User: The target is the mannitol-specific phosphotransferase enzyme IIA component from Mycoplasmopsis agassizii.

Target sequence: MIKLENIKINKNFKDKYEIFRVAEEDLINLNSVKKGYQQAMINRDKSVSVSLGNYLFLPHGEDGSQDLILKNEVLVYHLKDVISIGDNEIKVVVVLALKASNQMEYIEKIGIAFSDIDEVEKVMFDEQVTAQKIFDFLTQE

Starting minibinder sequence: MRRKGFSYRDYRFLKRFIHKIAPGMPNDEDFYRFAERLARRMERYRSDDDDDFTFSAEDFLEALR

Folding the sequences together gives this model.
């Protein structure tokens, strides 16, 4: 489900709202979502923050937004410089545009991948980080 | 191989993760099924790689109650 070409290395964002805006733009360019998905992600994050700890920010749409998704895509932004969202520093953003049947299982896989903070730090703060290494980190099972 | 289960740091992360993701669950049964699936995947995944294994998925589910 994650594609190597959807992993972007060394991105910089000022705050979470820039992330939501850029993510919608990228998803629209992939023919994945309709305009409006940015607001769906904002609404979801307002309900309970998707800044999940262990350097992970996990934007996805609120429950009523599934009609905005034209096809499943996952975006990954690896940040050059961490940013603070809520009480957490963020190094990796995983954006989900997934139709409902598979979203929860995928969220579970992401949670497990990020559960070992030592491994997150080893992979994501390595000066030699690559899209392939991040892909391997996210798809190991 | 390694001992079964997951560490206290894994536990704390998963607890926060579940509470932040699961508020959208329609009922308590869905919440506990999600937590159970996550804990059991975590236990299977971690037991191959982790010497600091401290407790089981069942222990984790009890702590969530």
């Amino acid at each position: 489900m994650i594609k190597l070409e959807n992993i972007k290395i060394n991105k910089n964002f000022k705050d979470k709202y820039e992330i939501f805006r850029v993510a919608e733009e990228d998803l629209i360019n992939l023919n994945s979502v309709k305009k409006g998905y940015q607001q769906a992600m904002i609404n979801r994050d307002k309900s309970v923050s998707v800044s999940l700890g262990n350097y992970l920010f996990l934007p996805h749409g609120e429950d009523g937004s599934q009609d905005l998704i034209l096809k499943n895509e996952v975006l990954v932004y690896h940040l050059k410089d961490v940013i603070s969202i809520g009480d957490n520093e963020i190094k990796v953003v995983v954006v989900l545009a997934l139709k409902a049947s598979n979203q929860m299982e995928y969220i579970e896989k992401i949670g497990i991948a990020f559960s070992d903070i030592d491994e997150v730090e080893k992979v994501m703060f390595d000066e030699q980080v690559t899209a392939q290494k991040i892909f391997d980190f996210l798809t190991q099972e | 191989m390694r001992r079964k289960g997951f560490s206290y740091r894994d536990y704390r992360f998963l607890k926060r993760f579940i509470h932040k993701i699961a508020p959208g669950m329609p009922n308590d049964e869905d919440f506990y099924r999600f937590a159970e699936r996550l804990a059991r995947r975590m236990e299977r995944y971690r037991s191959d790689d982790d010497d600091d294994f401290t407790f089981s998925a069942e222990d984790f589910l009890e702590a969530l109650r």

Advisor: All structures and binding effects discussed here are predicted by computation, not measured in a laboratory.

User: The first trial is Phe34Val + Tyr45Arg, in the binder's second helix. Phe34 touches the target's Met104 and Glu108, and Tyr45 its Ile112 and Glu141. What happens?

Advisor: Predicted affinity increases, and this becomes the working design. Val34 keeps only the Glu108 contact, while Arg45 hydrogen-bonds to target Ser115 and forms a salt bridge with Asp116. A positive charge plausibly suits this acidic edge, though either substitution could be responsible.

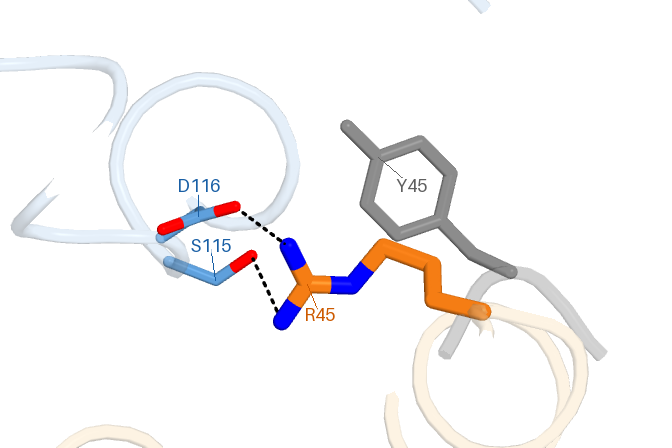
Tyr45Arg near Ser115 and Asp116, with the old side chain gray, the new one orange and target residues blue. Here and below, any dashes link polar atoms that lie close in one sampled model; the discussion ignores those that don't recur across predictions.

User: Next is Phe13Asp + Lys20Gln, in the first helix. Phe13 lies against target Gly53, Asn54, Phe114 and Ser115. Lys20 touches target Val48 and Leu52 and makes hydrogen bonds involving the backbone with Arg44 and Ser51.

Advisor: This ranks far lower, and no reliable bound structure emerges. Putting a charge where an aromatic ring sat is probably costly, but losing the lysine may matter too.

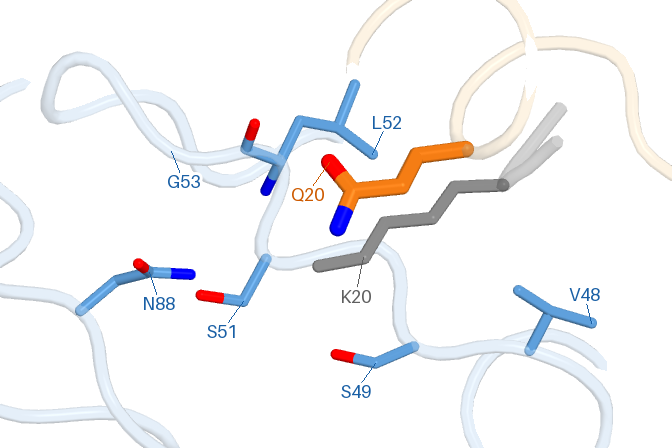
Lys20Gln near target Val48, Ser51 and Leu52.

User: What about Ile21Gln? This first-helix isoleucine touches target Ile107.

Advisor: It is predicted to bind more weakly. Gln21 still reaches Ile107, but binder Pro23 loses contact with target Arg44. A polar amide may fit this hydrophobic spot less well.

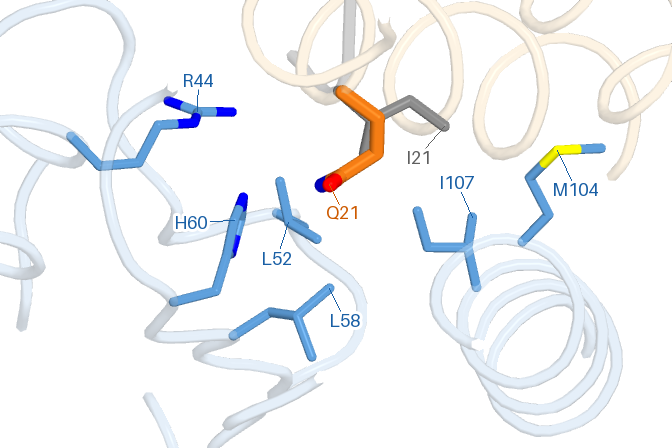
Ile21Gln near target Leu52, Met104 and Ile107.

User: And Asp10Val + Met25Ile? Asp10, in the first helix, grazes target Ser115. Met25, in the loop between the helices, touches target Met104.

Advisor: The pair is a better predicted binder and joins the working design. Val10 settles against Ser115 and Ile25 retains Met104. Binder Phe13 gains contact with target Gly111, while Arg45 loses its hydrogen bond to Ser115. Removing a negative charge near target Asp116 may help, although the two effects cannot be separated.

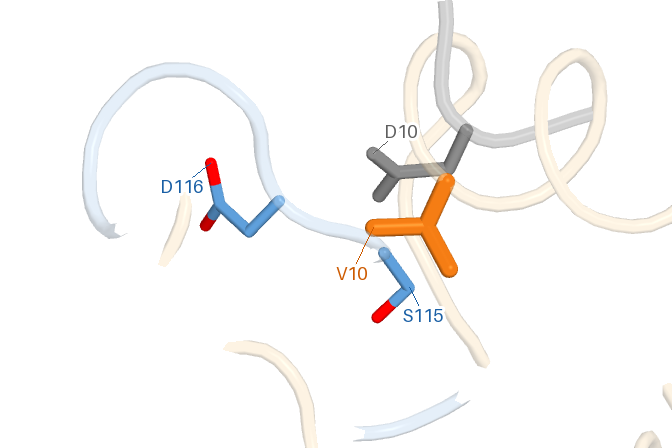
Asp10Val beside target Ser115 and Asp116.

User: How does Lys20His + Pro23Val fare? Lys20 holds the target loop from Val48 to Leu52, and Pro23, ending the first helix, touches target Arg44 and Val48.

Advisor: Predicted affinity decreases sharply. Val23 keeps proline's contacts and His20 most of lysine's, but the hydrogen bond to the backbone of target Ser51 disappears. Histidine may lack the reach, and replacing proline may also disturb the end of the helix.

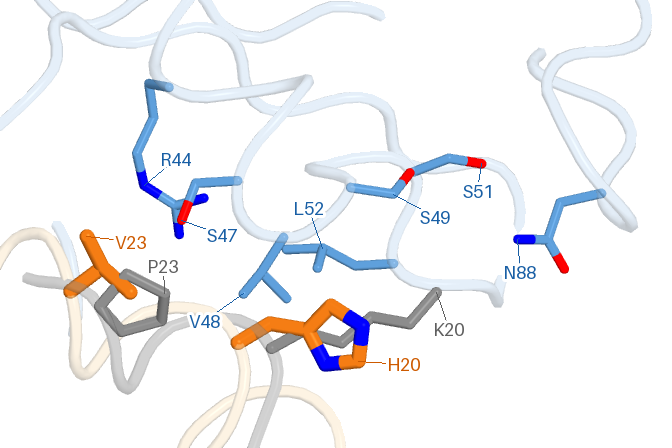
Lys20His + Pro23Val near target Arg44, Val48, Ser51 and Leu52.

User: Consider Phe17Trp + Pro23Tyr. Phe17, in the first helix, sits against target Leu52, Ile107 and Gly111, and Pro23 against Arg44 and Val48.

Advisor: This is a much poorer predicted binder, with no dependable placement on the target. Both new side chains are larger, so crowding at either site is plausible.

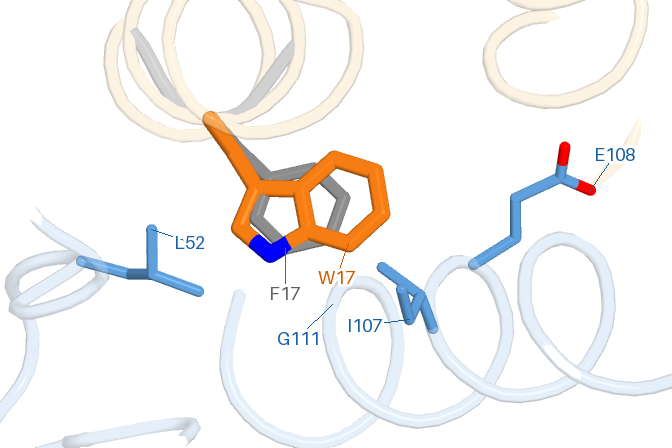
Phe17Trp near target Leu52, Ile107 and Gly111.

User: What does Ile21Leu do to the residue touching target Ile107?

Advisor: The design ranks far lower. Leu21 still meets Ile107, and binder Pro23 again loses target Arg44. The contacts do not explain so large a drop. Since both leucine and glutamine fall short, isoleucine's branching close to the backbone may matter beyond its hydrophobicity.

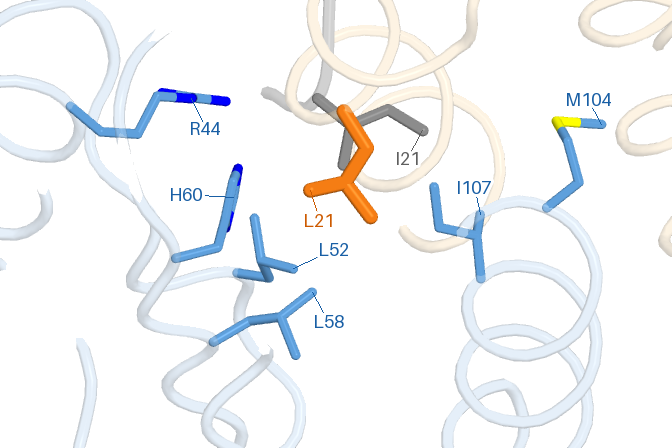
Ile21Leu near target Arg44, Leu52 and Ile107.

User: Now Asp28Pro + Arg37Ser, in the second helix. Asp28 has no consistent target contact, and Arg37 forms a salt bridge with target Glu108.

Advisor: Predicted affinity decreases. Pro28 also stays clear of the target, and Ser37 makes a hydrogen bond to Glu108 in place of the salt bridge. The lost charge pairing is a likely cause, though proline could affect the helix.

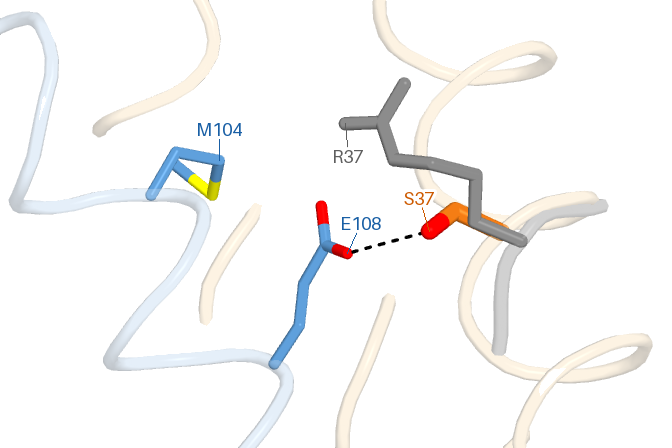
Arg37Ser near target Met104 and Glu108.

User: What about Lys20Arg + Arg41Lys? Lys20 bonds to target Arg44 and Ser51, and Arg41, in the second helix, rests against target Ile112.

Advisor: The pair is predicted to bind more weakly. Both positions keep their charge and contacts, and a few contacts appear elsewhere, including binder Ile21 with target Leu52. These changes offer no clear explanation.

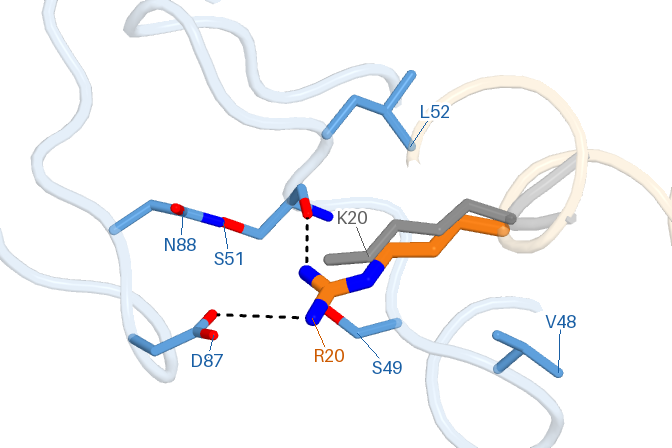
Lys20Arg near target Val48, Ser51, Leu52 and Asp87.

User: Next is Phe17Val, at the ring touching target Leu52, Ile107 and Gly111.

Advisor: Predicted affinity decreases greatly. Val17 only brushes Leu52 and loses the other two. Valine is hydrophobic but seems too short to span this patch.

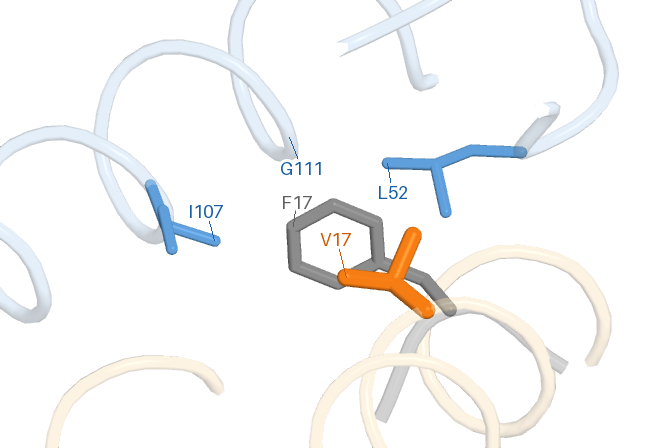
Phe17Val with target Leu52, Ile107 and Gly111.

User: And Leu14Tyr + Lys20Arg? Leu14, in the first helix, has marginal contact with target Ser115, while Lys20 lies along the target's Val48 and Leu52.

Advisor: It is a far poorer predicted binder. Tyr14 meets Ser115 more fully and Arg20 adds target Ser49, but binder Met42 loses target Ile112. Tyrosine may crowd the binder's helices, although Lys20Arg also appears in the earlier weaker pair and could contribute.

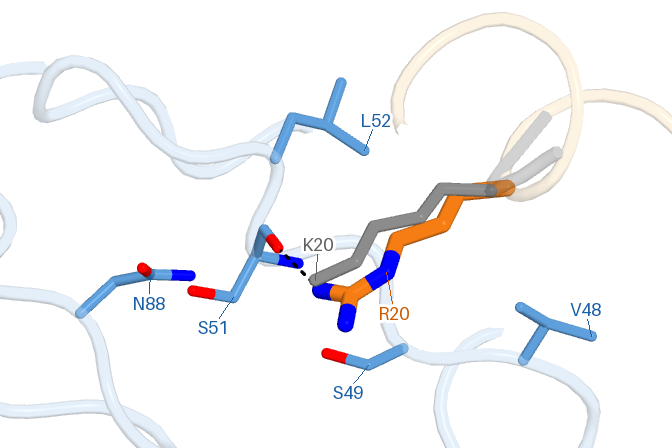
Lys20Arg near target Val48, Ser49, Ser51 and Leu52.

User: How about Phe13Tyr? Phe13 now touches target Gly53, Asn54, Gly111, Phe114 and Ser115.

Advisor: Predicted affinity is about the same, and the working design keeps phenylalanine. Tyr13 loses Gly53, retains the others and hydrogen-bonds to the backbone of Gly111. The ring probably does most of the work, with the new bond perhaps just offsetting the cost of burying a hydroxyl.

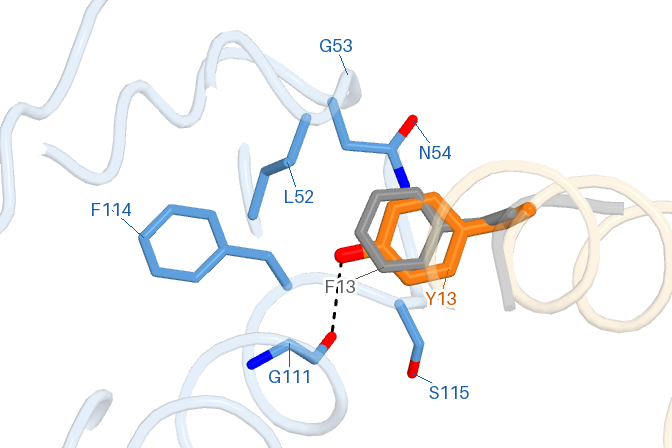
Phe13Tyr among target Gly53, Asn54, Gly111, Phe114 and Ser115.

User: What happens with Arg37His, where arginine pairs with target Glu108?

Advisor: It ranks lower. His37 touches Glu108 without forming a salt bridge. Histidine is shorter and mostly neutral, so this result, like the serine one, suggests that a long, positive side chain is useful here.

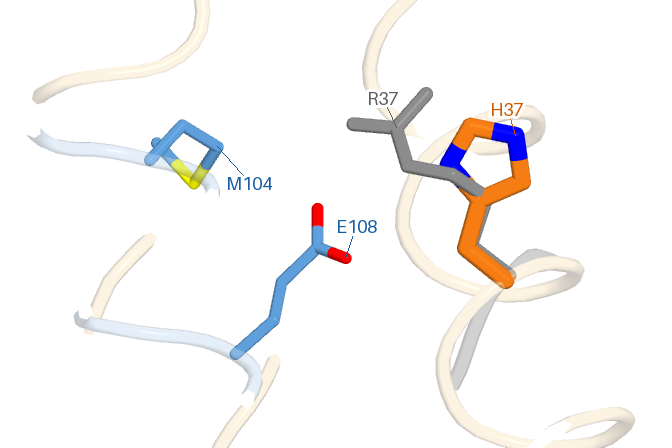
Arg37His near target Met104 and Glu108.

User: Consider Lys20Met + Arg41Asp. Lys20 bonds to target Arg44 and Ser51, and Arg41 covers target Ile112.

Advisor: The design is predicted to bind much more weakly. Met20 keeps the backbone bond to Arg44 and touches Val50 and Leu52, but cannot bond to Ser51 as lysine does. Asp41 hardly reaches Ile112. Contacts also rearrange elsewhere, with binder Arg9 losing its salt bridge to target Asp118. Both substitutions make the binder more negative, which probably suits this acidic surface poorly.

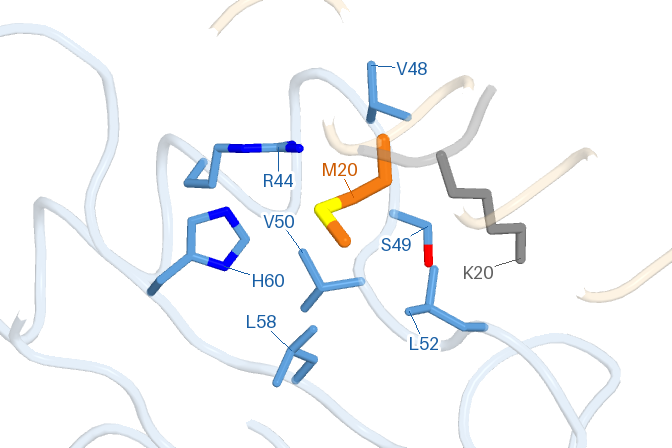
Lys20Met near target Arg44, Val48, Val50 and Leu52.

User: And Phe17Ala, at the contact with target Leu52, Ile107 and Gly111?

Advisor: This ranks far lower, and the prediction finds no convincing complex. Like valine, alanine presumably leaves the hydrophobic patch uncovered, pointing to Phe17 as an anchor.

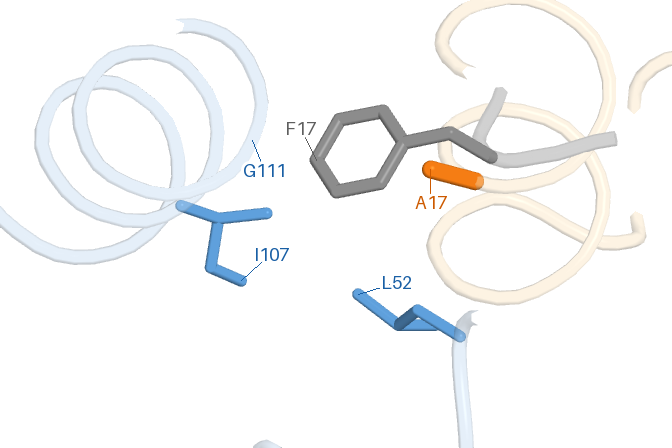
Phe17Ala with target Leu52, Ile107 and Gly111.

User: What about Arg37Tyr + Leu38Arg? Arg37 pairs with target Glu108, and its neighbor Leu38 lies against target Glu108 and Ile112.

Advisor: Predicted affinity decreases steeply, and the binding position becomes uncertain. The pair removes the arginine behind a salt bridge and puts a charge in a hydrophobic contact, and either could be damaging.

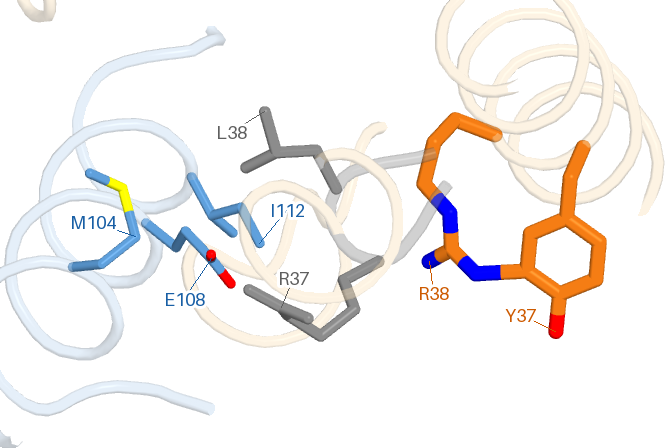
Leu38Arg + Arg37Tyr, laid onto the earlier pose near target Met104, Glu108 and Ile112.

User: How does Leu38Glu fare at that same contact with target Glu108 and Ile112?

Advisor: It is a poorer predicted binder. Glu38 makes no lasting target contact and the binder shifts, with Ile25 leaving target Met104 and Val34 leaving Glu108. Repulsion from Glu108 may contribute, but as the arginine variant also does badly, losing leucine's nonpolar surface may be the shared problem.

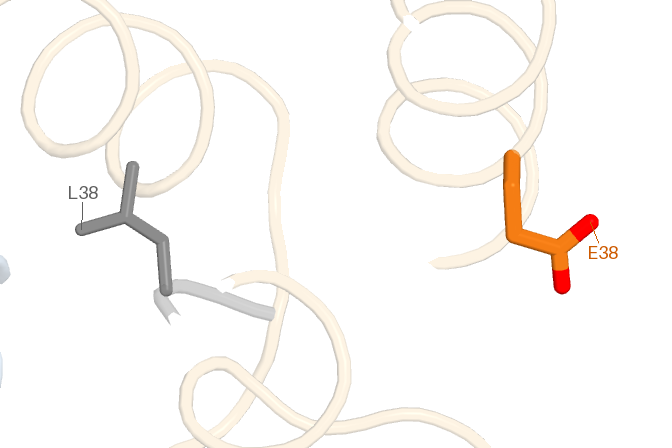
Leu38Glu, with the old binder laid onto the new pose and no target residue close enough to draw.

User: Next is Met42Ala. Met42, in the second helix, touches target Ile112.

Advisor: It is predicted to bind more tightly and becomes the working design. Ala42 scarcely contacts Ile112, but binder Leu14 now rests against target Ile112 and Ser115, and Arg9 adds contact with Asp118. The smaller side chain may give the first helix room to settle.

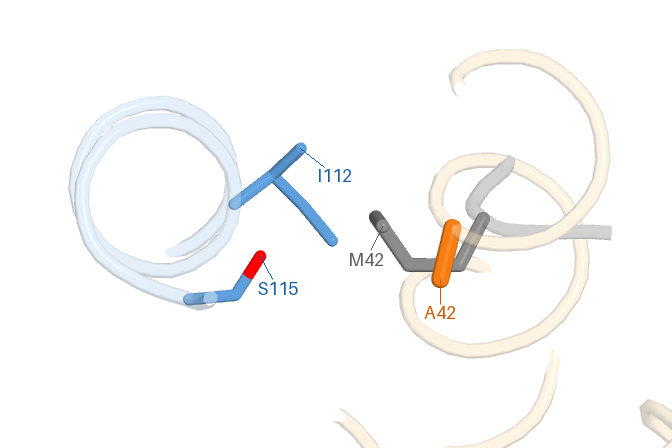
Met42Ala near target Ile112 and Ser115.

User: Which design comes out best overall?

Advisor: The one carrying Asp10Val + Met25Ile + Phe34Val + Met42Ala + Tyr45Arg. It ranks far higher than the start, and its interface is predicted with confidence.

Final sequence: MRRKGFSYRVYRFLKRFIHKIAPGIPNDEDFYRVAERLARRAERRRSDDDDDFTFSAEDFLEALR

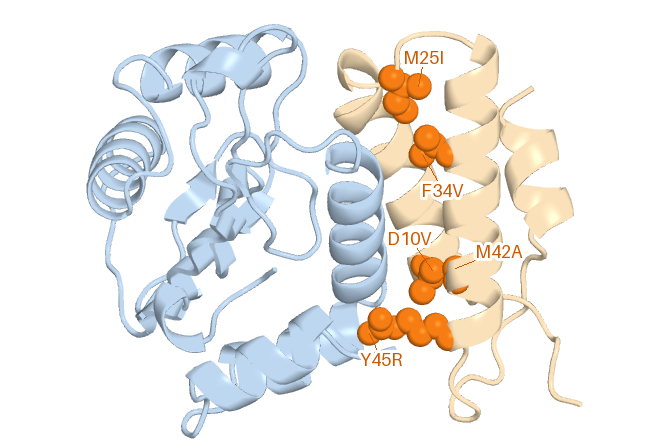
The final complex, with the target pale blue, the binder pale orange and side chains that differ from the start as orange spheres.

User: So what does this target want from a binder?

Advisor: The predictions favor a hydrophobic first helix lying across the target's Leu52 loop and its Ile107 to Ser115 helix. Binder position 17 favors phenylalanine, position 13 accepts phenylalanine or tyrosine, and position 21 prefers isoleucine even over leucine. Lys20 and Pro23 hold the region around target Arg44 and Val48. They look worth keeping, though neither is ever changed alone.

On the second helix, the predictions favor leucine at 38 against target Ile112, a small residue at 42, and arginine at 37 to pair with target Glu108. Arg41 also covers Ile112, while binder Arg9 pairs with target Asp116 and Asp118. Val10, Ile25, Val34 and Arg45 are supported only in pairs, and in the final model Arg45 touches target Ile112 and Gln140 rather than bridging to Asp116.

The changes to avoid are shrinking Phe17, putting charge on the hydrophobic face, and giving up positive residues opposite the target's acidic ones. Added bulk also calls for caution, since extra contacts do not reliably bring tighter predicted binding.